# Edits to a minibinder against FliE

The target was the flagellar hook-basal body complex protein FliE from a Planctomycetota bacterium.

Target sequence: MQAPGLQKTQDKKTPGFGDVMKAYVDNVDAKQKTAAGAMQDLVAGKTNDVLPVVNQIAKADLSFKLLMGVRNKVIEAYKETMRMQI

Starting binder, the first template: SSYDEKLNKAISLIGEFAELYGPKSSALRELVEELDEALRLSSDDPDDEKFIIDLAGAVMEELAEDPPFSNPEAKKKAKRILRKFREIIAED

In silico complex, binder last:
């Protein structure tokens, strides 16, 4: 029978880099749209609750910064490591 | 919490993986620093935390699939680090 260290499992839950990035881009886009809608509701007088709107905007901004900063860093890390001999 | 502990371990493992590329290759180290800073500045948004874990795994999987290491011991260490990361991710 097979040795334990040689067993392989097919893991359906192992997303690739592109899948991870696409899912998070969609998430950031949804957060930005929600924040924009909340701001429009506040301006239109549909709500007086300013703090939830500010928090939604801040969270969307943080998620966007994470996406942009990490995306660029991953691309550079991939390019750099593919050229190295260690 | 247990989840925060797993996230810190995942980031630390990416750091160990980056050490295999040498002290002067800074791109992976900058990624680790960016992720660590983003976690400290972001609130408790679980979508952002899941992204960091999934991204770390995807990056290590892609780099370990065809590693640029000519040193067999470095290749073994890369696989060992990836295995530890997979064990952390599998704990629920």
């Amino acid at each position: 029978m097979q040795a334990p260290g040689l067993q392989k499992t097919q893991d359906k839950k192992t997303p690739g880099f592109g899948d991870v990035m696409k899912a998070y881009v969609d998430n950031v886009d949804a957060k930005q749209k929600t924040a924009a809608g909340a701001m429009q509701d506040l301006v239109a007088g549909k709500t007086n609750d300013v703090l939830p709107v500010v928090n939604q905007i801040a969270k969307a901004d943080l998620s966007f910064k994470l996406l942009m900063g990490v995306r660029n860093k991953v691309i550079e890390a991939y390019k750099e490591t593919m050229r190295m001999q260690i | 919490s247990s989840y925060d502990e797993k996230l810190n371990k995942a980031i630390s493992l990416i750091g160990e993986f980056a050490e295999l590329y040498g002290p002067k290759s800074s791109a992976l180290r900058e990624l680790v620093e960016e992720l660590d800073e983003a976690l400290r500045l972001s609130s408790d948004d679980p979508d952002d935390e899941k992204f960091i874990i999934d991204l770390a795994g995807a990056v290590m999987e892609e780099l370990a699939e065809d590693p640029p290491f000519s040193n067999p011991e470095a290749k073994k260490k890369a696989k060992r680090i990836l295995r530890k990361f997979r064990e952390i991710i599998a704990e629920d």

Nothing here was measured: the structures were computed, and each edit's effect on binding was inferred from how a structure prediction model scored the interface.

## Glutamine in place of Glu30

Glu30 sat on the binder's second helix, where it packed against target Lys73 and formed a salt bridge with it. The edit kept the side chain's length but removed its negative charge.

It was glutamine in place of Glu30 whose consequences were computed first: predicted binding worsened, and the template stayed as it was. Gln30 made only marginal contact with Lys73. The likely reason is the lost charge, since a neutral side chain cannot form a salt bridge with lysine.

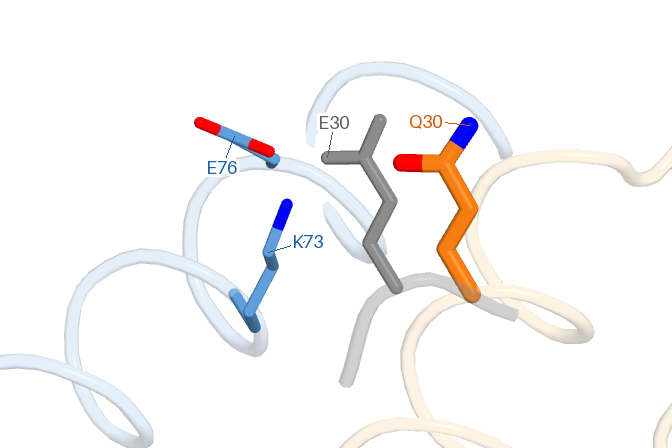
Glutamine in place of Glu30, near target Lys73 and Glu76, with the old side chain in gray, the new one in orange and the target's residues in blue. Here and below, any dashes link polar atoms that lie close in one sampled model; the discussion ignores those that don't recur across predictions.

## Glutamate in place of Asp47

Asp47, at the start of the third helix, packed against target Asn27 and hydrogen-bonded to it. Glutamate kept the charge and added length.

With glutamate introduced at 47, the predicted verdict for binding was impairment, so the template was kept. Glu47 only grazed target Tyr24 and Asn27, and the hydrogen bond was gone. The longer side chain probably suited that spot less well.

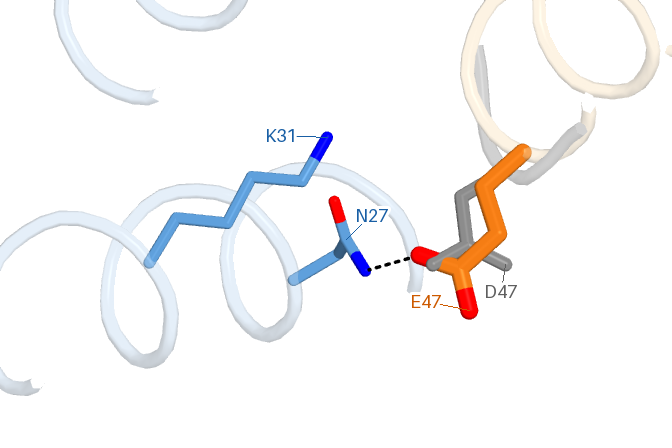
Glutamate in place of Asp47, near target Asn27 and Lys31.

## Edits at Glu30, Asp36, Asp48 and Phe51

This variant put aspartate in place of Glu30, lysine in place of Asp36, glutamate in place of Asp48 and isoleucine in place of Phe51. Glu30 had its salt bridge to target Lys73, while Asp36 had no steady target contact. On the third helix, Asp48 bridged to target Lys31 and hydrogen-bonded to Tyr24 and Ser63, and Phe51 packed against Val20, Met21, Tyr24, Leu66 and Val70.

Model output for the four edits together: improved binding to the target. This variant became the new template.

Asp30 still packed against Lys73, and Glu48 kept its bridge to Lys31 and its hydrogen bond to Ser63. Ile51 now met target Ala23, Tyr24 and Asn27. Isoleucine's smaller bulk may have allowed that shift, but nothing here separates the four edits. Asp47 lost its contacts with Asn27, so those were evidently not essential.

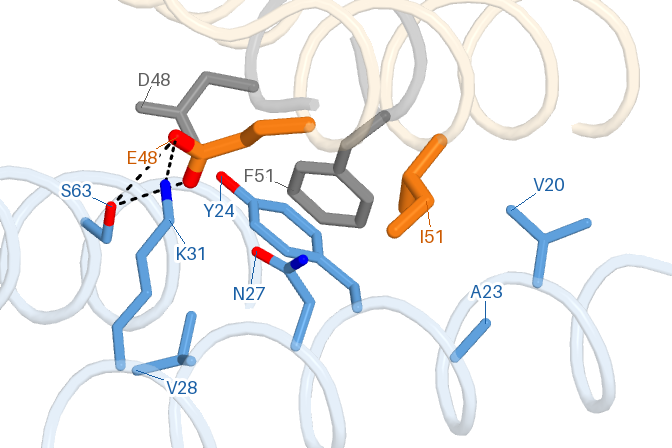
Isoleucine in place of Phe51 and glutamate in place of Asp48, near target Val20, Ala23, Tyr24, Asn27, Val28, Lys31 and Ser63.

## Isoleucine in place of Ala38

Ala38, on the second helix, packed against target Leu66. Isoleucine was a larger hydrophobic side chain for the same place.

It was isoleucine in place of Ala38 that the model judged next, and predicted binding worsened; the template was unchanged. Ile38 kept Leu66 and gained target Val70, yet the binder's Leu35 lost its own contact with Val70. The added bulk may have cost more than its contact returned.

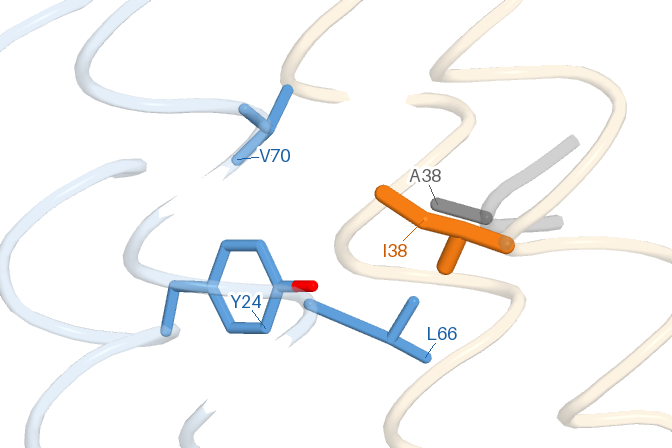
Isoleucine in place of Ala38, near target Tyr24, Leu66 and Val70.

## Glutamine in place of Glu34

Glu34, one turn along the second helix from residue 30, packed against target Gly69, Val70 and Lys73. Again the edit swapped an acid for its neutral counterpart.

With glutamine introduced at 34, the predicted verdict was severe impairment, and the template stood. The model could not place this variant reliably, so there are no new contacts to read. Losing a negative charge beside Lys73 is the plausible cause.

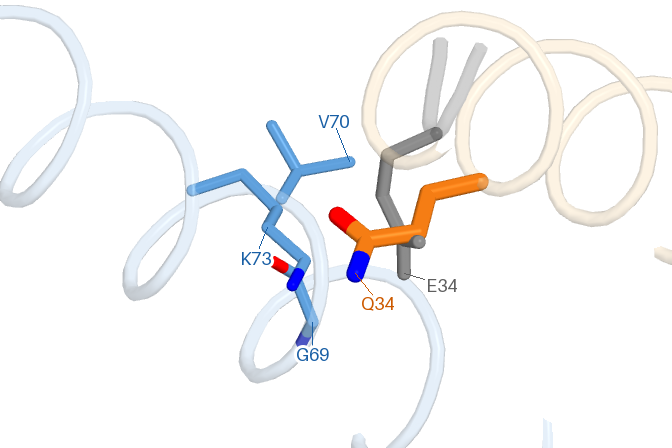
Glutamine in place of Glu34, laid onto the earlier design's pose, near target Gly69, Val70 and Lys73.

## Edits at Lys24, Pro68, Leu82 and Ile89

Here arginine stood in place of Lys24, valine in place of Pro68, tyrosine in place of Leu82 and phenylalanine in place of Ile89. Lys24, in a loop, only grazed target Glu80. Pro68, in another loop, and Leu82 and Ile89, on the fourth helix, had no steady target contact.

Model output for this set: strongly impaired binding to the target. The template was retained. No trustworthy arrangement emerged, and the template's contacts don't explain why, nor which edit was responsible.

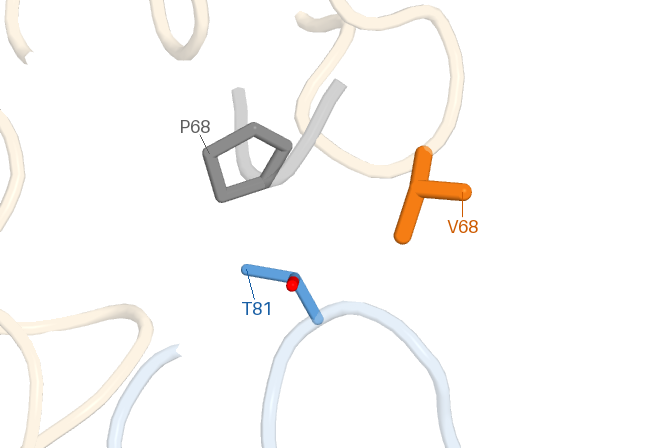
Valine in place of Pro68, laid onto the earlier design's pose, near target Thr81.

## Glutamine in place of Leu35

Leu35, on the second helix, packed against target Val70, one hydrophobic side chain against another. Glutamine brought a polar one.

It was glutamine in place of Leu35 that came under the model here, and predicted binding worsened greatly; the template held its place. The binding pose was lost. A polar group facing Val70 was probably a poor exchange for leucine.

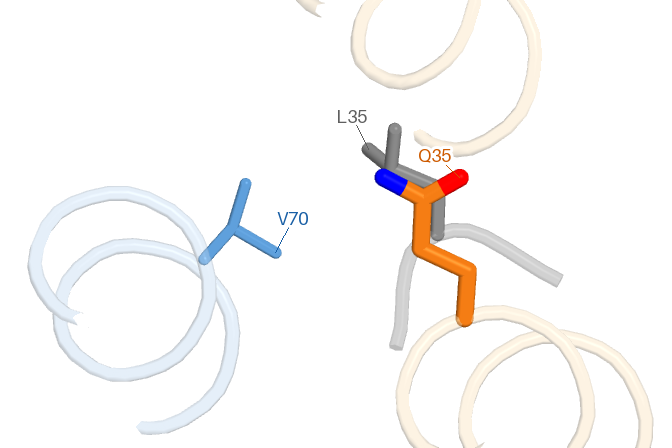
Glutamine in place of Leu35, near target Val70.

## Edits at Ala27, Leu28, Glu48 and Ala58

Aspartate went in place of Ala27, tyrosine in place of Leu28, lysine in place of Glu48 and isoleucine in place of Ala58. Ala27 packed against target Glu76 and Glu80; Leu28 packed against Ala77 and Thr81, its backbone hydrogen-bonded to Glu80. Glu48 held Lys31 and Ser63 and packed against Tyr24, while Ala58 packed against Phe17.

With all four introduced, the predicted verdict was severe impairment, leaving the template in place. The model gave no dependable pose. Lysine at 48 would have faced target Lys31 with a like charge, a possible contributor among four inseparable edits.

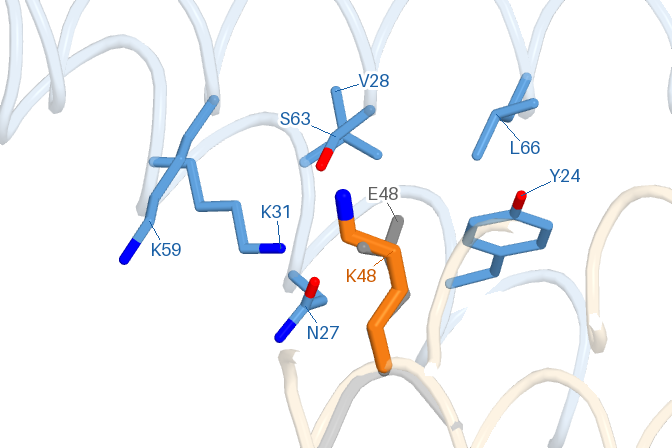
Lysine in place of Glu48, laid onto the earlier design's pose, near target Tyr24, Asn27, Val28, Lys31, Lys59, Ser63 and Leu66.

## Phenylalanine in place of Leu31

Leu31, on the second helix, packed against target Lys73, Val74 and Ala77. Phenylalanine stayed hydrophobic but was larger and aromatic.

Model output for phenylalanine in place of Leu31: strongly impaired binding to the target. The template did not change. With no reliable pose, the cause must be guessed; the ring may have been too bulky for the space leucine filled.

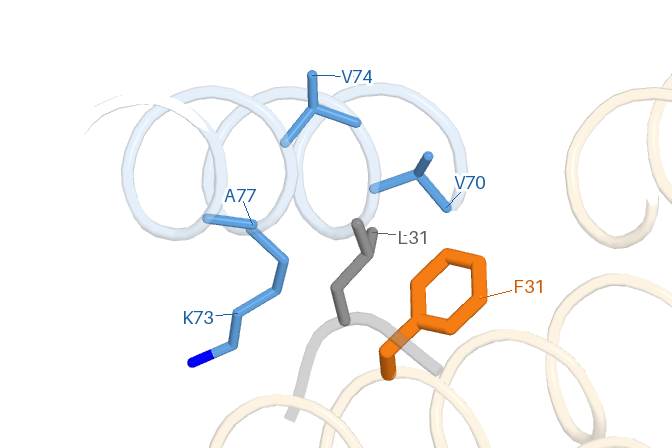
Phenylalanine in place of Leu31, laid onto the earlier design's pose, near target Val70, Lys73, Val74 and Ala77.

## Alanine in place of Ser25

Ser25 sat in the loop before the second helix, barely reaching target Glu80. Alanine removed its hydroxyl.

It was alanine in place of Ser25 that was modelled next, and predicted binding improved greatly, making this variant the new template. Ala25 packed against target Met84, and the binder's Ser70 regained a backbone-to-backbone hydrogen bond with Ile86. A small nonpolar side chain plausibly suited Met84 better than a polar one.

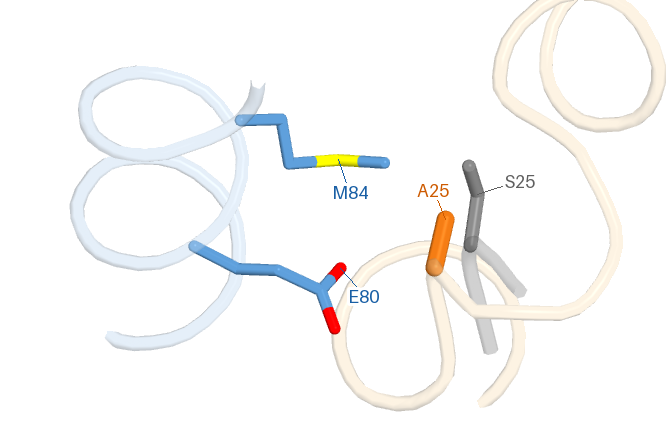
Alanine in place of Ser25, near target Glu80 and Met84.

## Edits at Ala25, Ala27, Ala38 and Asp44

This variant carried glycine in place of Ala25, glutamate in place of Ala27, valine in place of Ala38 and asparagine in place of Asp44. Ala25 packed against target Met84, and Ala38 against Leu66. Ala27 packed against Glu76 and Glu80, its backbone hydrogen-bonded to Glu80. Asp44, in a loop, only brushed Lys59.

With these four introduced, the predicted verdict was severe impairment, and the template remained. No confident arrangement survived. Glutamate at 27 would have added negative charge beside two target glutamates, though the blame cannot be assigned to it alone.

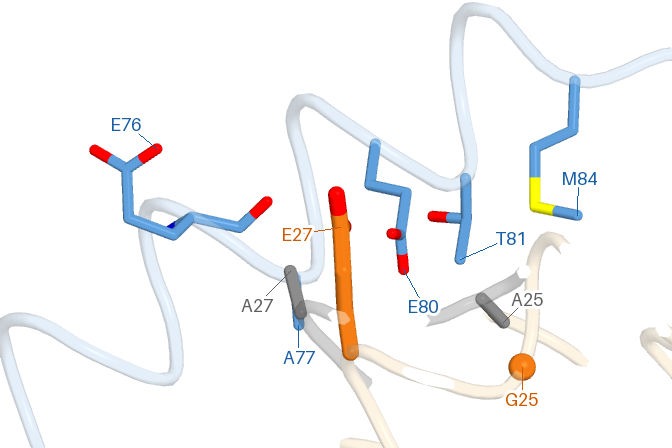
Glutamate in place of Ala27 and glycine in place of Ala25, laid onto the earlier design's pose, near target Glu76, Ala77, Glu80, Thr81 and Met84.

## Edits at Leu41, Ser42, Leu63 and Phe69

Valine replaced Leu41, phenylalanine Ser42, tyrosine Leu63 and histidine Phe69. Leu41 packed against target Leu62 and Leu66, with Ser42 just reaching Leu66. Leu63, on the third helix, packed against Tyr78 and Thr81, and Phe69, in a loop, against Ile86.

Model output for this group: strongly impaired binding to the target. The template stayed.

Here the new contacts were visible. Val41 kept only Leu62, Phe42 gained Leu62 and Ser63, and Tyr63 packed against Ala77 and Tyr78 and hydrogen-bonded to their backbone. His69 lost Ile86, while the binder's Tyr21 and Ala25 lost Met84. The gains apparently did not repay the losses, whichever edit caused them.

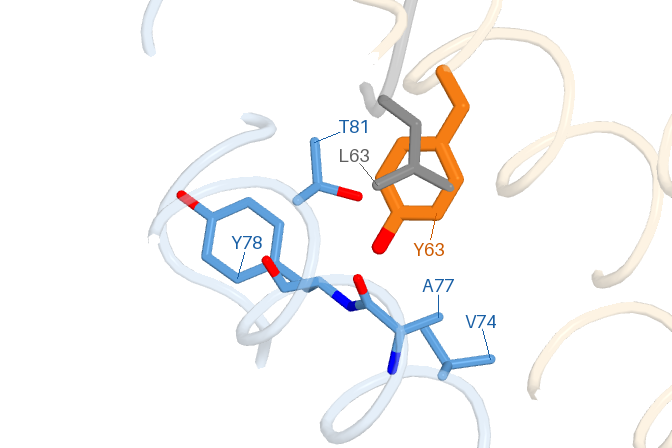
Tyrosine in place of Leu63, near target Val74, Ala77, Tyr78 and Thr81.

## Edits at Tyr21, Asp30, Ile52 and Leu55

Methionine stood in place of Tyr21, phenylalanine in place of Asp30, valine in place of Ile52 and phenylalanine in place of Leu55. Tyr21, on the first helix, packed against target Thr81 and Met84, and Asp30 against Lys73. On the third helix, Ile52 packed against Tyr24, and Leu55 against Phe17, Val20, Met21 and Tyr24.

It was this foursome whose consequences were computed next: predicted binding worsened greatly, and the template was kept. The pose was not dependable. Phenylalanine at 30 removed the negative charge near Lys73, one possible factor among four.

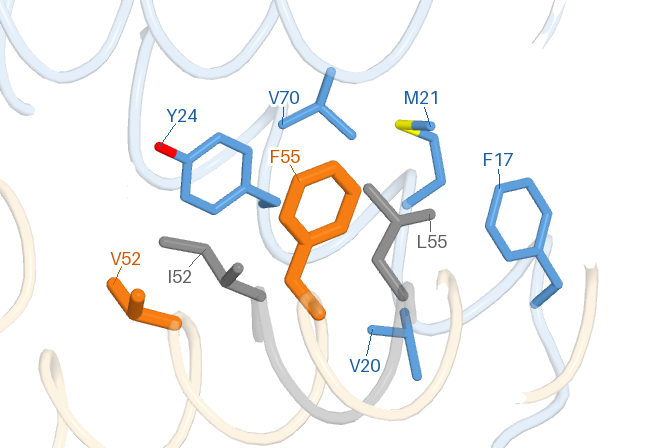
Phenylalanine in place of Leu55 and valine in place of Ile52, near target Phe17, Val20, Met21, Tyr24 and Val70.

## Edits at Ser42, Glu48, Ile52 and Leu55

Glycine replaced Ser42, methionine Glu48, valine Ile52 and isoleucine Leu55. Ser42 barely met target Leu66, Glu48 bridged to Lys31 and hydrogen-bonded to Ser63, Ile52 packed against Tyr24, and Leu55 covered Phe17, Val20, Met21 and Tyr24.

With the four introduced, the predicted verdict was severe impairment; the template carried on. Met48 packed against Tyr24 and Ser63, Ile55 exchanged Phe17 for Val70, and Gly42 and Val52 had no steady contact. The missing charge opposite Lys31 probably hurt, but its share is unknown.

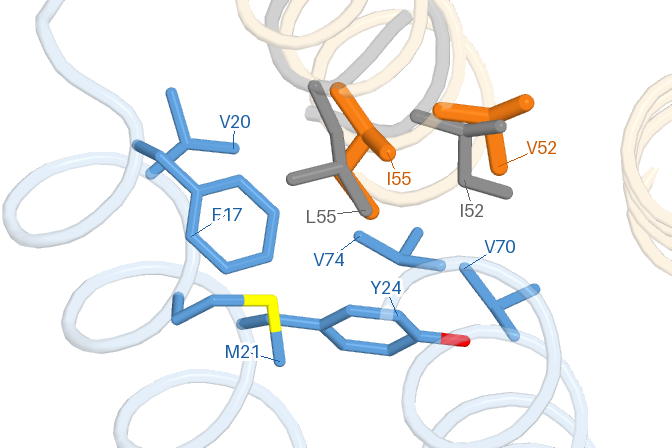
Isoleucine in place of Leu55 and valine in place of Ile52, near target Phe17, Val20, Met21, Tyr24, Val70 and Val74.

## Proline in place of Ala25

Ala25, in its loop, packed against target Met84. Proline was also nonpolar, but its ring restricts the backbone.

Model output for proline in place of Ala25: impaired binding to the target. The template was unaltered. Pro25 had no steady target contact, and the binder's Phe69 and Ser70 lost theirs with Ile86. Proline's rigidity may have disturbed the loop's placement.

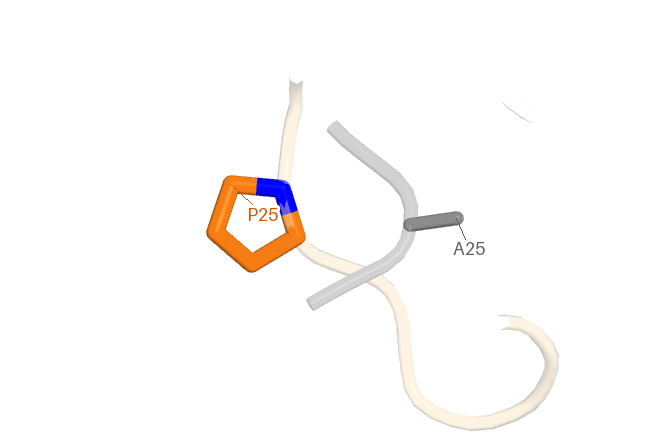
Proline in place of Ala25, with the old binder laid onto the new pose and no target residue close enough to be drawn.

## Alanine in place of Glu61

Glu61, on the third helix, packed against target Thr14. Alanine shortened the side chain and removed its charge.

It was alanine in place of Glu61 that was assessed here, and predicted binding held at about the same level; the template was not replaced. Ala61 had no steady target contact, so the one with Thr14 probably contributed little.

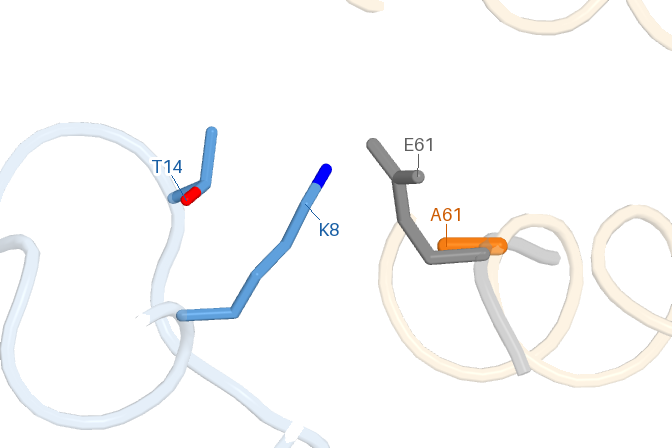
Alanine in place of Glu61, near target Lys8 and Thr14.

## Edits at Ala27, Glu48, Leu55 and Glu65

Leucine went in place of Ala27, serine in place of Glu48, phenylalanine in place of Leu55 and glutamine in place of Glu65. Ala27 lay against target Glu76 and Glu80, Glu48 held Lys31 and Ser63, and Leu55 packed against Phe17, Val20, Met21 and Tyr24. Glu65 had no steady target contact.

With this set introduced, the predicted verdict was severe impairment, and the template stood. No reliable pose remained. Serine at 48 could not supply the charge that paired with Lys31, a possible part of the combined loss.

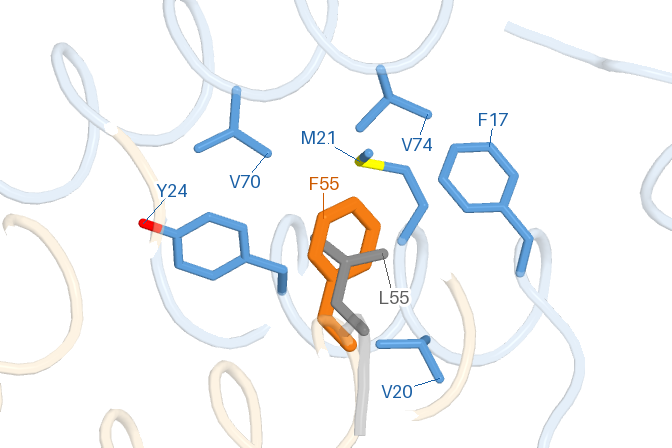
Phenylalanine in place of Leu55, near target Phe17, Val20, Met21, Tyr24, Val70 and Val74.

## The final design

The overall best was the variant with alanine at 25, which also carried Asp30, Lys36, Glu48 and Ile51. It was predicted to bind far better than the starting design.

Final binder sequence: SSYDEKLNKAISLIGEFAELYGPKASALRDLVEELKEALRLSSDDPDEEKIIIDLAGAVMEELAEDPPFSNPEAKKKAKRILRKFREIIAED

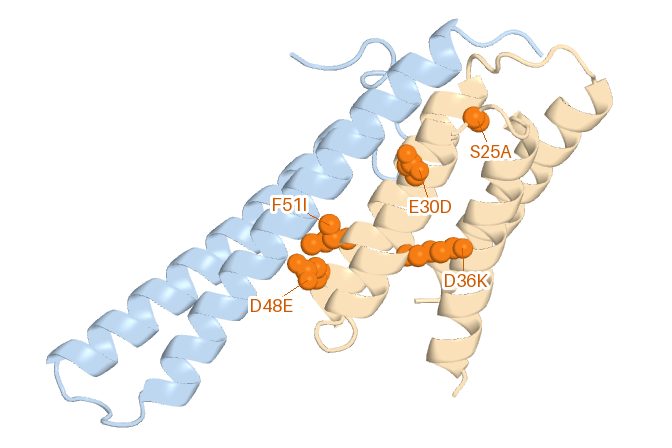
The whole final complex, with the target in pale blue, the binder in pale orange and the side chains that differ from the start as orange spheres.

## What this target wants from a binder

The predictions favor a second helix with acids at 30 and 34 near target Lys73, and leucines at 31 and 35 against the hydrophobic stretch around Val70 and Val74. Glutamine at 30 or 34, glutamine at 35 and phenylalanine at 31 each lowered predicted binding on their own. Alanine at 38 was preferred to isoleucine.

In the loop before that helix, alanine at 25 was favored over both serine and proline beside Met84. Ala27 is best left small and uncharged near Glu76 and Glu80, though its replacements were tried only in groups.

On the third helix, the model favors an acid at 48 facing Lys31 and leucine at 55 among Phe17, Val20, Met21 and Tyr24. That advice is more tentative, because every edit there came with others. Position 61 looks free to change, at least to alanine. What to avoid, then, is neutralizing the acids near Lys73, adding bulk at 31 or 38, and putting a polar side chain against Val70.